# Antibody substitutions at a helical site on a phage tail assembly protein

A lone tyrosine, projecting from a helix beside aliphatic and basic side chains, marked the site examined on the phage tail assembly protein of Rhizobium leguminosarum. The binder was an antibody Fv. All structures and binding effects were predicted, not measured, and may be mistaken.

Target sequence, possibly a single domain: MITYQLSKPVEHGGHTYQNLSFRAPETGDLIAAEQFKGQISQTVAMLAMMSDVPLPAFKRVPLRELYQIMELTKDFLGNALATTGD

Starting design: VH: QVQLQQPGAELVQPGTSVRLSCKASGYIENTLLAHWVKQRPGQGLEWIGEILTVLGLTNYNEKFKTKATLTVDKSSSTAYMQLSSLTSEDSAVYYCTRNTEDYWVFEYWGQGTLVTVSA VL: DIQMTQSPASLSASVGETVTITCRASGNIEDELAWYQQKQGKSPQLLVYNANNLADGVPSRFSGSESGTQYSLKINSLQPEDFGSYYCQHYDVGSSTFGSGTKLELK

Backbone model:
Amino acid sequence: MITYQLSKPVEHGGHTYQNLSFRAPETGDLIAAEQFKGQISQTVAMLAMMSDVPLPAFKRVPLRELYQIMELTKDFLGNALATTGD
Amino acid sequence: QVQLQQPGAELVQPGTSVRLSCKASGYIENTLLAHWVKQRPGQGLEWIGEILTVLGLTNYNEKFKTKATLTVDKSSSTAYMQLSSLTSEDSAVYYCTRNTEDYWVFEYWGQGTLVTVSA
Amino acid sequence: DIQMTQSPASLSASVGETVTITCRASGNIEDELAWYQQKQGKSPQLLVYNANNLADGVPSRFSGSESGTQYSLKINSLQPEDFGSYYCQHYDVGSSTFGSGTKLELK
């Protein structure tokens, strides 16, 4: 579990998200993330699933904090999204 | 506070490739995402794609997925876009832009590179 | 994908007039909309982000607003430097769509 507290809460669907907890990704997360076009979009989808935050809500995370979350979780994500083209 | 430097013009031949550069200077720690935008003469703006400036992860507009390749060189603070298999349809001004750390908007713009694809 | 329908395509006005440019989104985009100004021969410049927030250094005669899926840029008391092209933009992770633009010309 990797934890991160957002500087401001994110609101979605009557729920408030501020204290995020990221589990290690599972194979199902990788498969679901492949639906998204592009490395950034796949990474954001992965993080949303790993934190159990709906994707529309997770997209409201400021870019600076998304970057911090990506740095904190990089060992969980490994090379999963660093694919060479084909 | 942030400046994006692009070469002014590139004259290239059909069927070749060109690599456009965008060097960032100033207070660049806050510019975490770079974009490229196409504008043909007298026409509107088209988003090509985006790249995280430190991590190098990308997203592309589907229209440009096979035309453009985005990369970054973190050590020189330079973003690159390679355009492949050039045709007259690729003749345009190409802008690079960068976001601030808190917003997904195109706050900083380069002056653009005019690419002319000539027979 | 969200489509942005911008109107009018062109607009003639005099210095001192107030003008309004609109964009309609094809779906719910909440506040994920920006406005840019592009003077002839120059790169675009950010005017408004998050639908109604002025970017740093933008004069207070510019304002953005939203009503449902319609977004407006209002320019009060036009100045000579305000003539040029204006674009709305919907922005999202992995997606960015510009309106077709509005050319604002001196009458």

Numbering is sequential along each chain and follows no antibody scheme. Binder residues are labelled heavy or light, and unlabelled residues belong to the target. Each step was made on, and compared with, the best design so far, termed the template.

Initially, heavy CDR-H2 lay along Gly38 to Ser41 and reached Tyr67 and Met70. CDR-H1 and CDR-H3 met Leu63 and Arg64, while light Asp92 and light Glu30 formed salt bridges with Lys59 and Arg60, respectively.

## The Gln39–Ser41 segment and its surroundings

Step 1 assessed heavy p.Ile51Thr, p.Leu57Met and p.Glu101Pro; the binder was predicted to fall far below the template. Heavy residue 51 stayed marginal to Ile40, and methionine retained the leucine's packing on Gln39. Proline, lacking both a charge and a backbone NH, gave up the glutamate's bonds to Arg64 for a backbone hydrogen bond with Leu63. Heavy Asp102 took over the salt bridge, but heavy Leu55 left Tyr67 and Met70, suggesting a wider rearrangement.

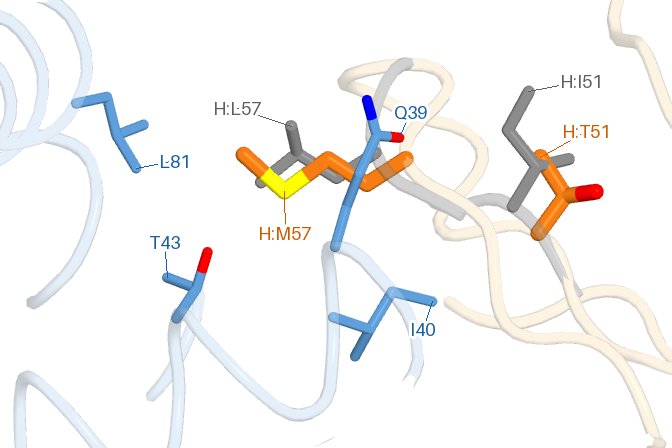
Heavy p.Leu57Met and p.Ile51Thr near Gln39 and Ile40, with old side chains gray, new ones orange and target residues blue. Throughout, dashed lines are the polar contacts of just the one model drawn; only those that persist from model to model count as bonds in the text.

In step 2, with heavy p.Leu57Ser and light p.Gly94Leu, predicted binding suffered greatly. Serine only grazed Gln39, where leucine had packed. Light Leu94 pressed against Ser41, Val44 and Lys59, whereas glycine had merely approached Ser41. Its bulk may have displaced the binder, since heavy Leu32 lost Arg64 and heavy Leu55 lost Tyr67.

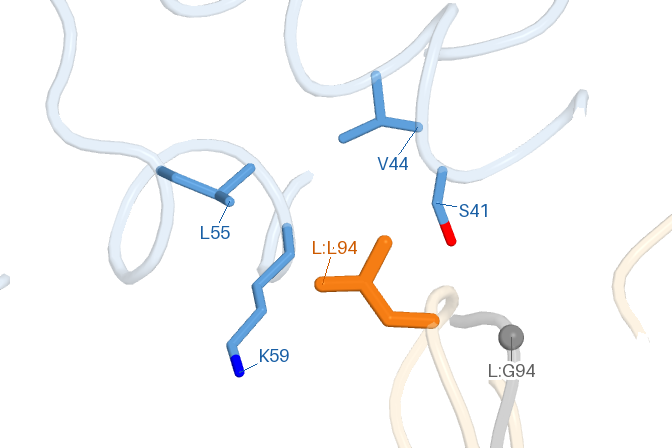
Light p.Gly94Leu beside target Ser41, Val44 and Lys59.

When step 3 included heavy p.Leu32Arg, p.Leu55Phe and p.Thr58Val, the binder was expected to outbind the template. Heavy Arg32 relinquished Leu63 and Arg64 but stayed against Tyr67 and added a backbone hydrogen bond to it. Heavy Phe55 left Tyr67 and kept Met70, whose sulfur-containing side chain suits an aromatic partner. Heavy Val58 kept its backbone bonds to Gln39 but lost the hydroxyl bond there and the backbone bond to Ile40. No substitution could be credited alone, and all three were carried forward.

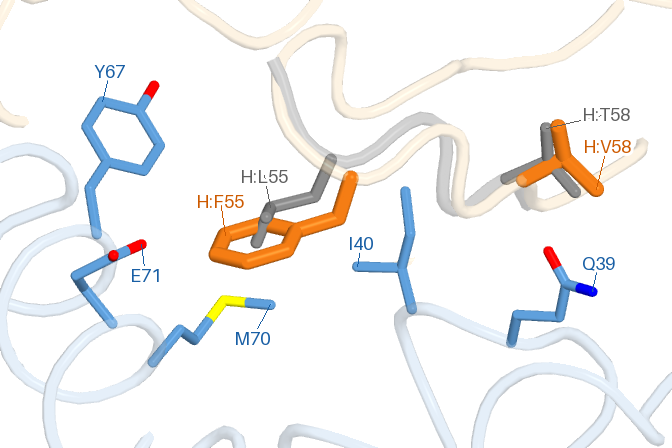
Heavy p.Thr58Val and p.Leu55Phe with target Gln39, Ile40, Tyr67 and Met70.

In step 4, heavy p.Leu57Asn, p.Asn99Arg and p.Trp104Tyr left a much weaker predicted binder. Heavy Asn57 exchanged Leu81 for Ile40 and a hydrogen bond to Thr43. Heavy Asn99 had touched Leu63 and bonded to Tyr67, whereas arginine found no stable partner. Heavy Tyr104 bonded to the Lys59 backbone but abandoned the tryptophan's packing on Ile40 and Leu63. The new polar contacts probably could not repay the lost hydrophobic cover.

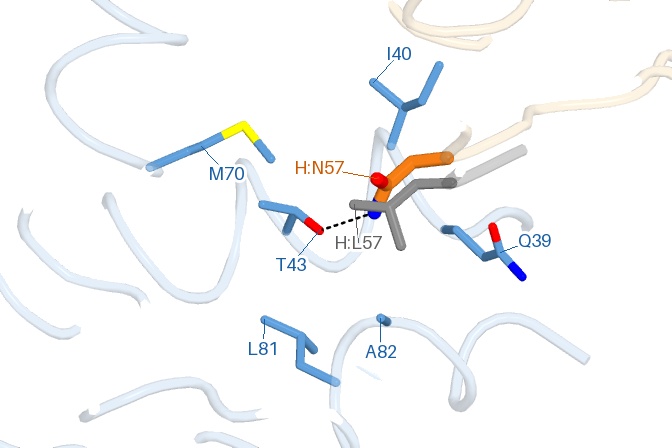
Heavy p.Leu57Asn among target Gln39, Ile40, Thr43 and Leu81.

Step 5 assessed heavy p.Gly56Ser, p.Leu57Asn and p.Asn59Ala; the modelled binder underperformed the template. Heavy residue 56 remained peripheral, and heavy Asn57 again bonded to Thr43. Heavy Asn59 had hydrogen-bonded to the backbone from Gln39 to Ser41 and to the Ser41 side chain. An amide suits the exposed backbone at the start of a helix, so its removal was the likeliest cost.

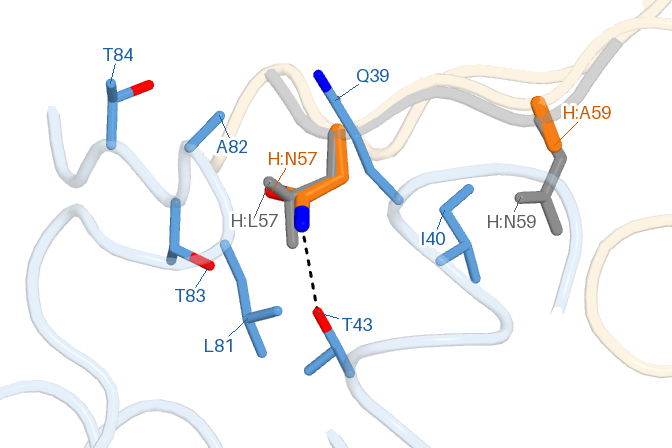
Heavy p.Leu57Asn and p.Asn59Ala near target Gln39, Ile40 and Thr43.

## The Leu63–Tyr67 face and adjoining loops

In step 6, with heavy p.Glu29Phe, heavy p.Asp102Tyr and light p.Asp92Gln, computed binding deteriorated sharply. Heavy residue 29 had no lasting contact in either form. Heavy Tyr102 kept Pro62 but lost the aspartate's backbone bond with Leu63 and salt bridge with Arg64. Light Gln92 reduced the Lys59 salt bridge to a hydrogen bond. Withdrawing carboxylates from a basic surface plausibly explained the decline.

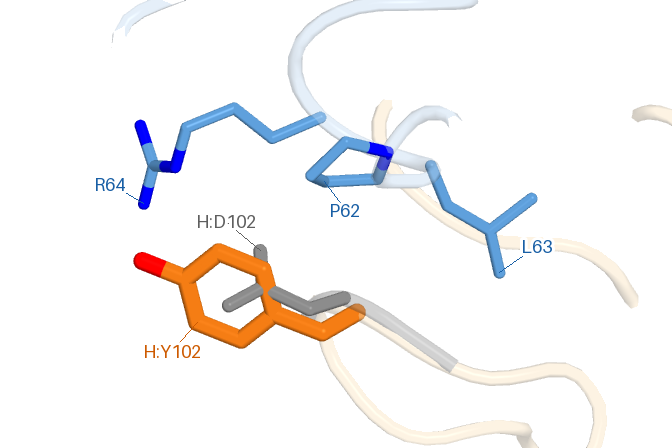
Heavy p.Asp102Tyr beside target Pro62, Leu63 and Arg64.

With heavy p.Leu33Phe and light p.Asp92Glu included in step 7, the binder was predicted to track the template closely, and neither was retained. Phenylalanine lay against Leu63 as leucine had, and glutamate preserved the Lys59 salt bridge. Heavy Arg32 and heavy Leu52 lost Tyr67, perhaps offset by heavy Asn30 engaging it and heavy Thr31 reaching Arg64.

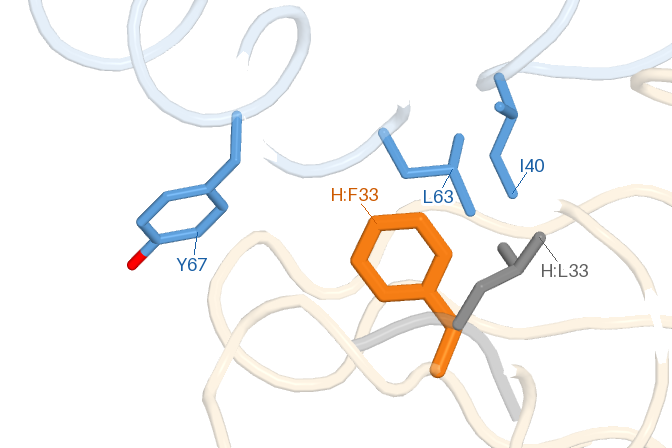
Heavy p.Leu33Phe with target Ile40, Leu63 and Tyr67.

In step 8, heavy p.Leu33Phe and p.Tyr103Phe left an about equally good predicted binder, and the template stood. Heavy residue 103 only skirted Leu63, with or without its hydroxyl. Heavy Phe33 again met Leu63, and the same exchange around Tyr67 recurred, suggesting that this shared substitution caused it.

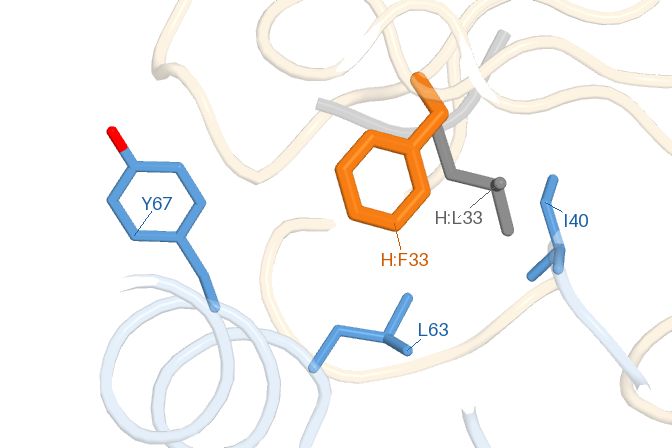
Target Ile40, Leu63 and Tyr67 around heavy p.Leu33Phe.

Step 9 assessed heavy p.Leu33Pro, p.Leu52Ala and p.Leu57Ile; the binder was computed to perform far worse than the template. Heavy residue 33 shifted from Leu63 to Tyr67, which heavy Arg32 lost. Alanine kept Ile40 but no longer spanned to Tyr67 and Met70, while isoleucine kept Gln39 and traded Leu81 for Ile40. Thinner hydrophobic packing and proline's backbone constraint were both plausible causes.

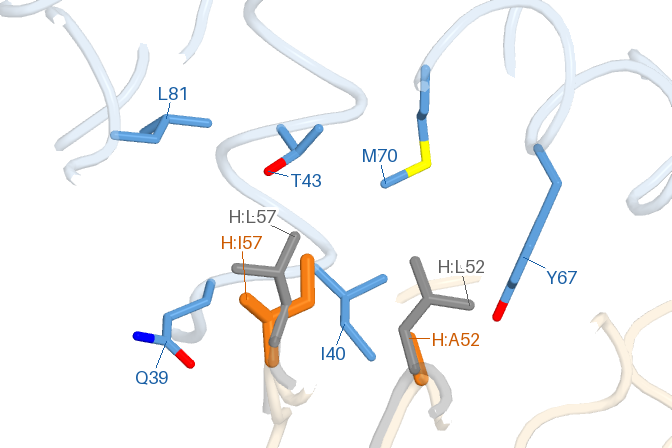
Heavy p.Leu57Ile and p.Leu52Ala near target Gln39, Ile40, Tyr67 and Met70.

In step 10, with heavy p.Phe55Leu, p.Asn59Thr and p.Trp104Tyr, modelled binding suffered severely. Heavy residue 55 moved from Met70 to Tyr67, from which heavy Arg32 and heavy Leu52 withdrew. Threonine touched Gly38 without reproducing the asparagine's hydrogen bonds, and tyrosine kept Leu63 but not Ile40. Replacements at heavy positions 59 and 104 had accompanied earlier declines, suggesting that the amide and the larger ring mattered.

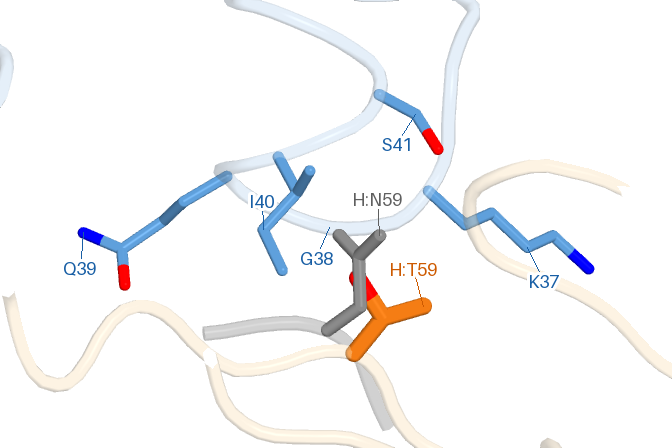
Heavy p.Asn59Thr alongside target Lys37 to Ser41.

When step 11 included heavy p.Val58Thr, heavy p.Thr100Leu and light p.Asn53Thr, the binder was expected to bind more strongly than the template. Restored heavy Thr58 regained its hydroxyl bond to Gln39 and backbone bond with Ile40, although heavy Asn59 lost its bond to the Gln39 backbone. Heavy residue 100 lost a glancing contact with Leu63, and light residue 53 had no stable contact before or after, so any contribution from them went unexplained. All three entered the template.

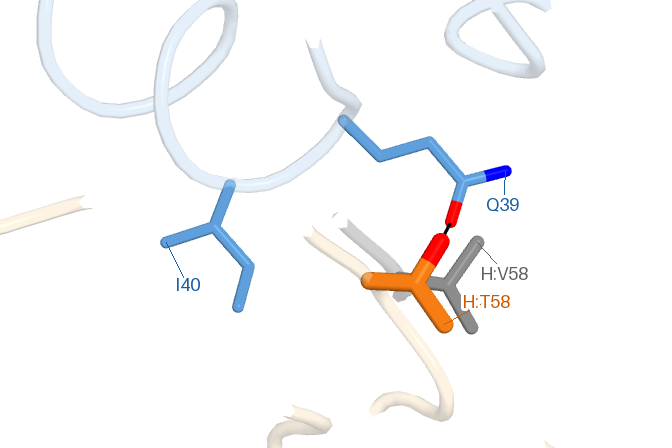
Heavy p.Val58Thr beside target Gln39 and Ile40.

## The Lys59–Arg60 patch and the interface rim

In step 12, heavy p.Phe106Pro and light p.Glu32Trp left a stronger predicted binder, and both were carried forward. The glutamate had scarcely reached Arg60, whereas tryptophan lay against Lys59 and Arg60, whose long cationic side chains suit an aromatic face. Elsewhere, heavy Arg32 gained Arg64, heavy Trp104 gained Leu66, and light Glu30 bonded to His12. Heavy residue 106 made no persistent contact in either form, but an indirect effect on loop shape remained possible.

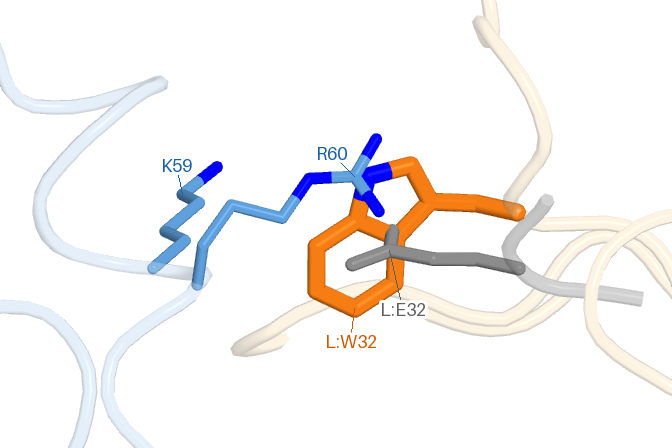
Light p.Glu32Trp with target Lys59 and Arg60.

Step 13 assessed heavy p.Asn30Ile, p.Leu57Ser and p.Glu101Asp; the modelled binder performed like the template, which was kept. Isoleucine lost a hydrogen bond to Arg64, serine lost packing on Gln39, and aspartate lost already faint contacts with Leu63 and Arg64. These interactions appeared dispensable. Tolerance of heavy Ser57 also pointed to light Leu94 as the liability in step 2, although the templates differed.

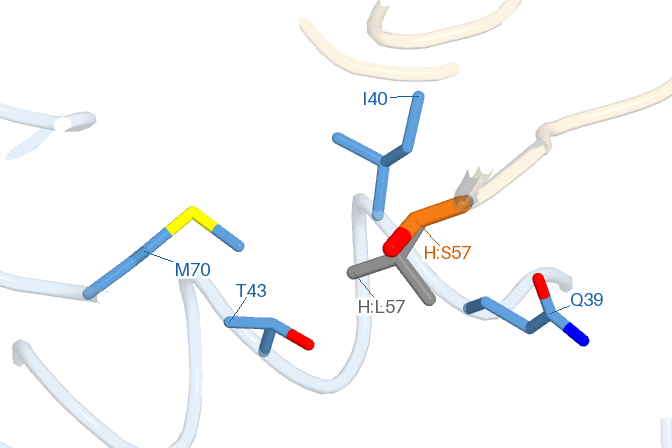
Heavy p.Leu57Ser near target Gln39, Ile40 and Met70.

In step 14, with heavy p.Thr53Ile and p.Pro106Ala, predicted binding was essentially unaffected, and neither was adopted. Heavy residue 53 bonded to Tyr67 through its backbone, which isoleucine also supplied. Alanine, like proline, stayed off the target, suggesting that proline itself was not required. Heavy Arg32 and heavy Asn99 lost packing, possibly balanced by heavy Thr31 meeting Tyr67 and heavy Glu101 meeting Arg64.

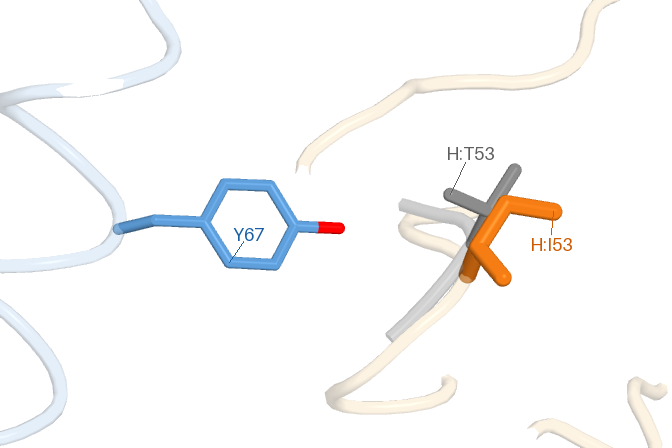
Heavy p.Thr53Ile beside target Tyr67.

With heavy p.Thr58Val and p.Tyr103Phe included in step 15, the binder was expected to stay level with the template, which remained in place. Valine lost the hydroxyl bond to Gln39 but this time preserved the backbone pairing with both Gln39 and Ile40. Heavy residue 103 still only brushed Leu63. The backbone at heavy position 58 therefore seemed more important than the hydroxyl.

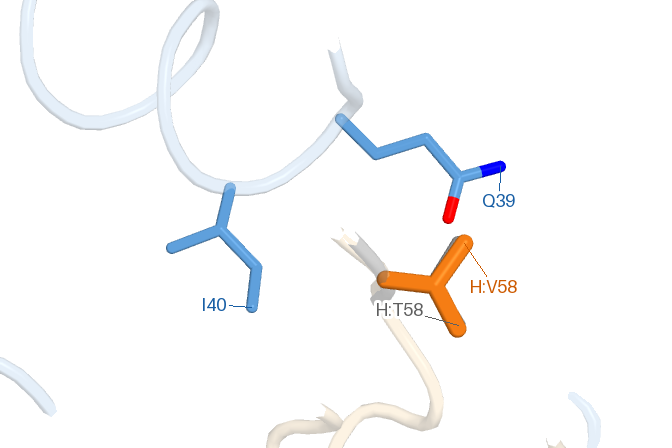
Heavy p.Thr58Val with target Gln39 and Ile40.

In step 16, heavy p.Phe55Tyr and light p.Asp31Asn left a binder of similar computed strength, and were not kept. Tyrosine maintained the ring's packing on Tyr67 and Met70 and added hydrogen bonds to Glu71 and the Tyr67 backbone. Asparagine turned a salt bridge with Arg60 into a hydrogen bond. The effects may have cancelled, or both may have been small.

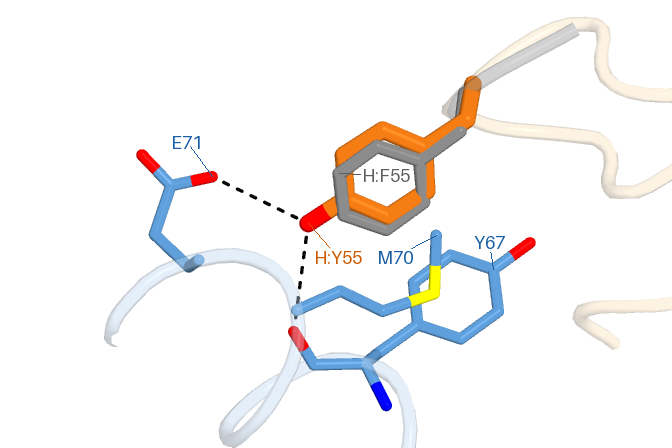
Heavy p.Phe55Tyr near target Tyr67, Met70 and Glu71.

Step 17 assessed heavy p.Tyr103Trp and light p.Val93Pro; the binder was predicted to match the template and did not replace it. Tryptophan reached Arg60, whereas tyrosine had only skimmed Leu63. Proline kept the valine's contact with Lys59 but lost Val44, so packing appeared to be redistributed without net benefit.

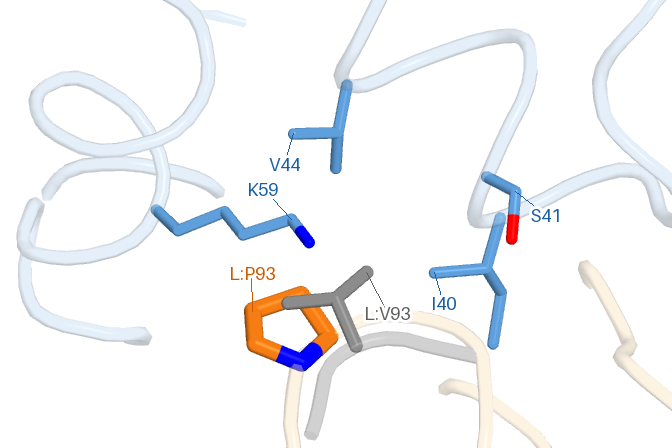
Light p.Val93Pro among target Ile40, Ser41, Val44 and Lys59.

In step 18, with heavy p.Leu57Ile and light p.Val93Ile, modelled binding was little changed, and the template stood. Heavy Ile57 added Ile40 to the existing Gln39 contact, light Ile93 preserved Val44 and Lys59, and heavy Asn59 lost its packing on Gly38. Both positions apparently accepted a conservative aliphatic exchange.

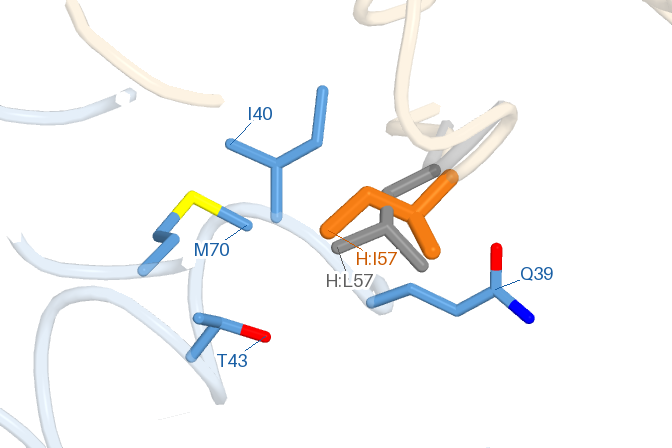
Heavy p.Leu57Ile near target Gln39, Ile40 and Thr43.

## The whole interface

The best design arose in step 12 and was predicted to bind far better than the starting antibody, with a confidently modelled interface. It carried heavy p.Leu32Arg, p.Leu55Phe, p.Thr100Leu and p.Phe106Pro, together with light p.Glu32Trp and p.Asn53Thr.

Final design: VH: QVQLQQPGAELVQPGTSVRLSCKASGYIENTRLAHWVKQRPGQGLEWIGEILTVFGLTNYNEKFKTKATLTVDKSSSTAYMQLSSLTSEDSAVYYCTRNLEDYWVPEYWGQGTLVTVSA VL: DIQMTQSPASLSASVGETVTITCRASGNIEDWLAWYQQKQGKSPQLLVYNANTLADGVPSRFSGSESGTQYSLKINSLQPEDFGSYYCQHYDVGSSTFGSGTKLELK

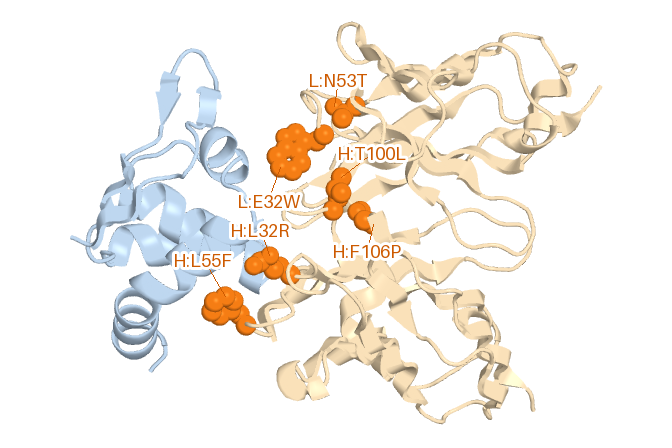
The final complex, with the target pale blue, the binder pale orange and side chains that differ from the start as orange spheres.

Because substitutions were always combined, preferences at single positions remained inferences. The predictions favored substantial hydrophobic side chains over Ile40, Leu63, Tyr67 and Met70: leucine or phenylalanine at heavy 33, leucine at heavy 52, an aromatic ring at heavy 55 and tryptophan at heavy 104. Along Gln39 to Ser41, they favored the amide of heavy Asn59 and backbone pairing from heavy 58. The basic residues were best matched by carboxylates at heavy 102 and light 92, with tryptophan at light 32 across Lys59 and Arg60.

Heavy 53, 57 and 103 and light 93 accommodated some variation. The predictions disfavored combinations that shrank heavy Leu52 or heavy Trp104, replaced heavy Asn59, neutralized those carboxylates, placed proline at heavy 33 or 101, or added bulk at heavy 99 or light 94.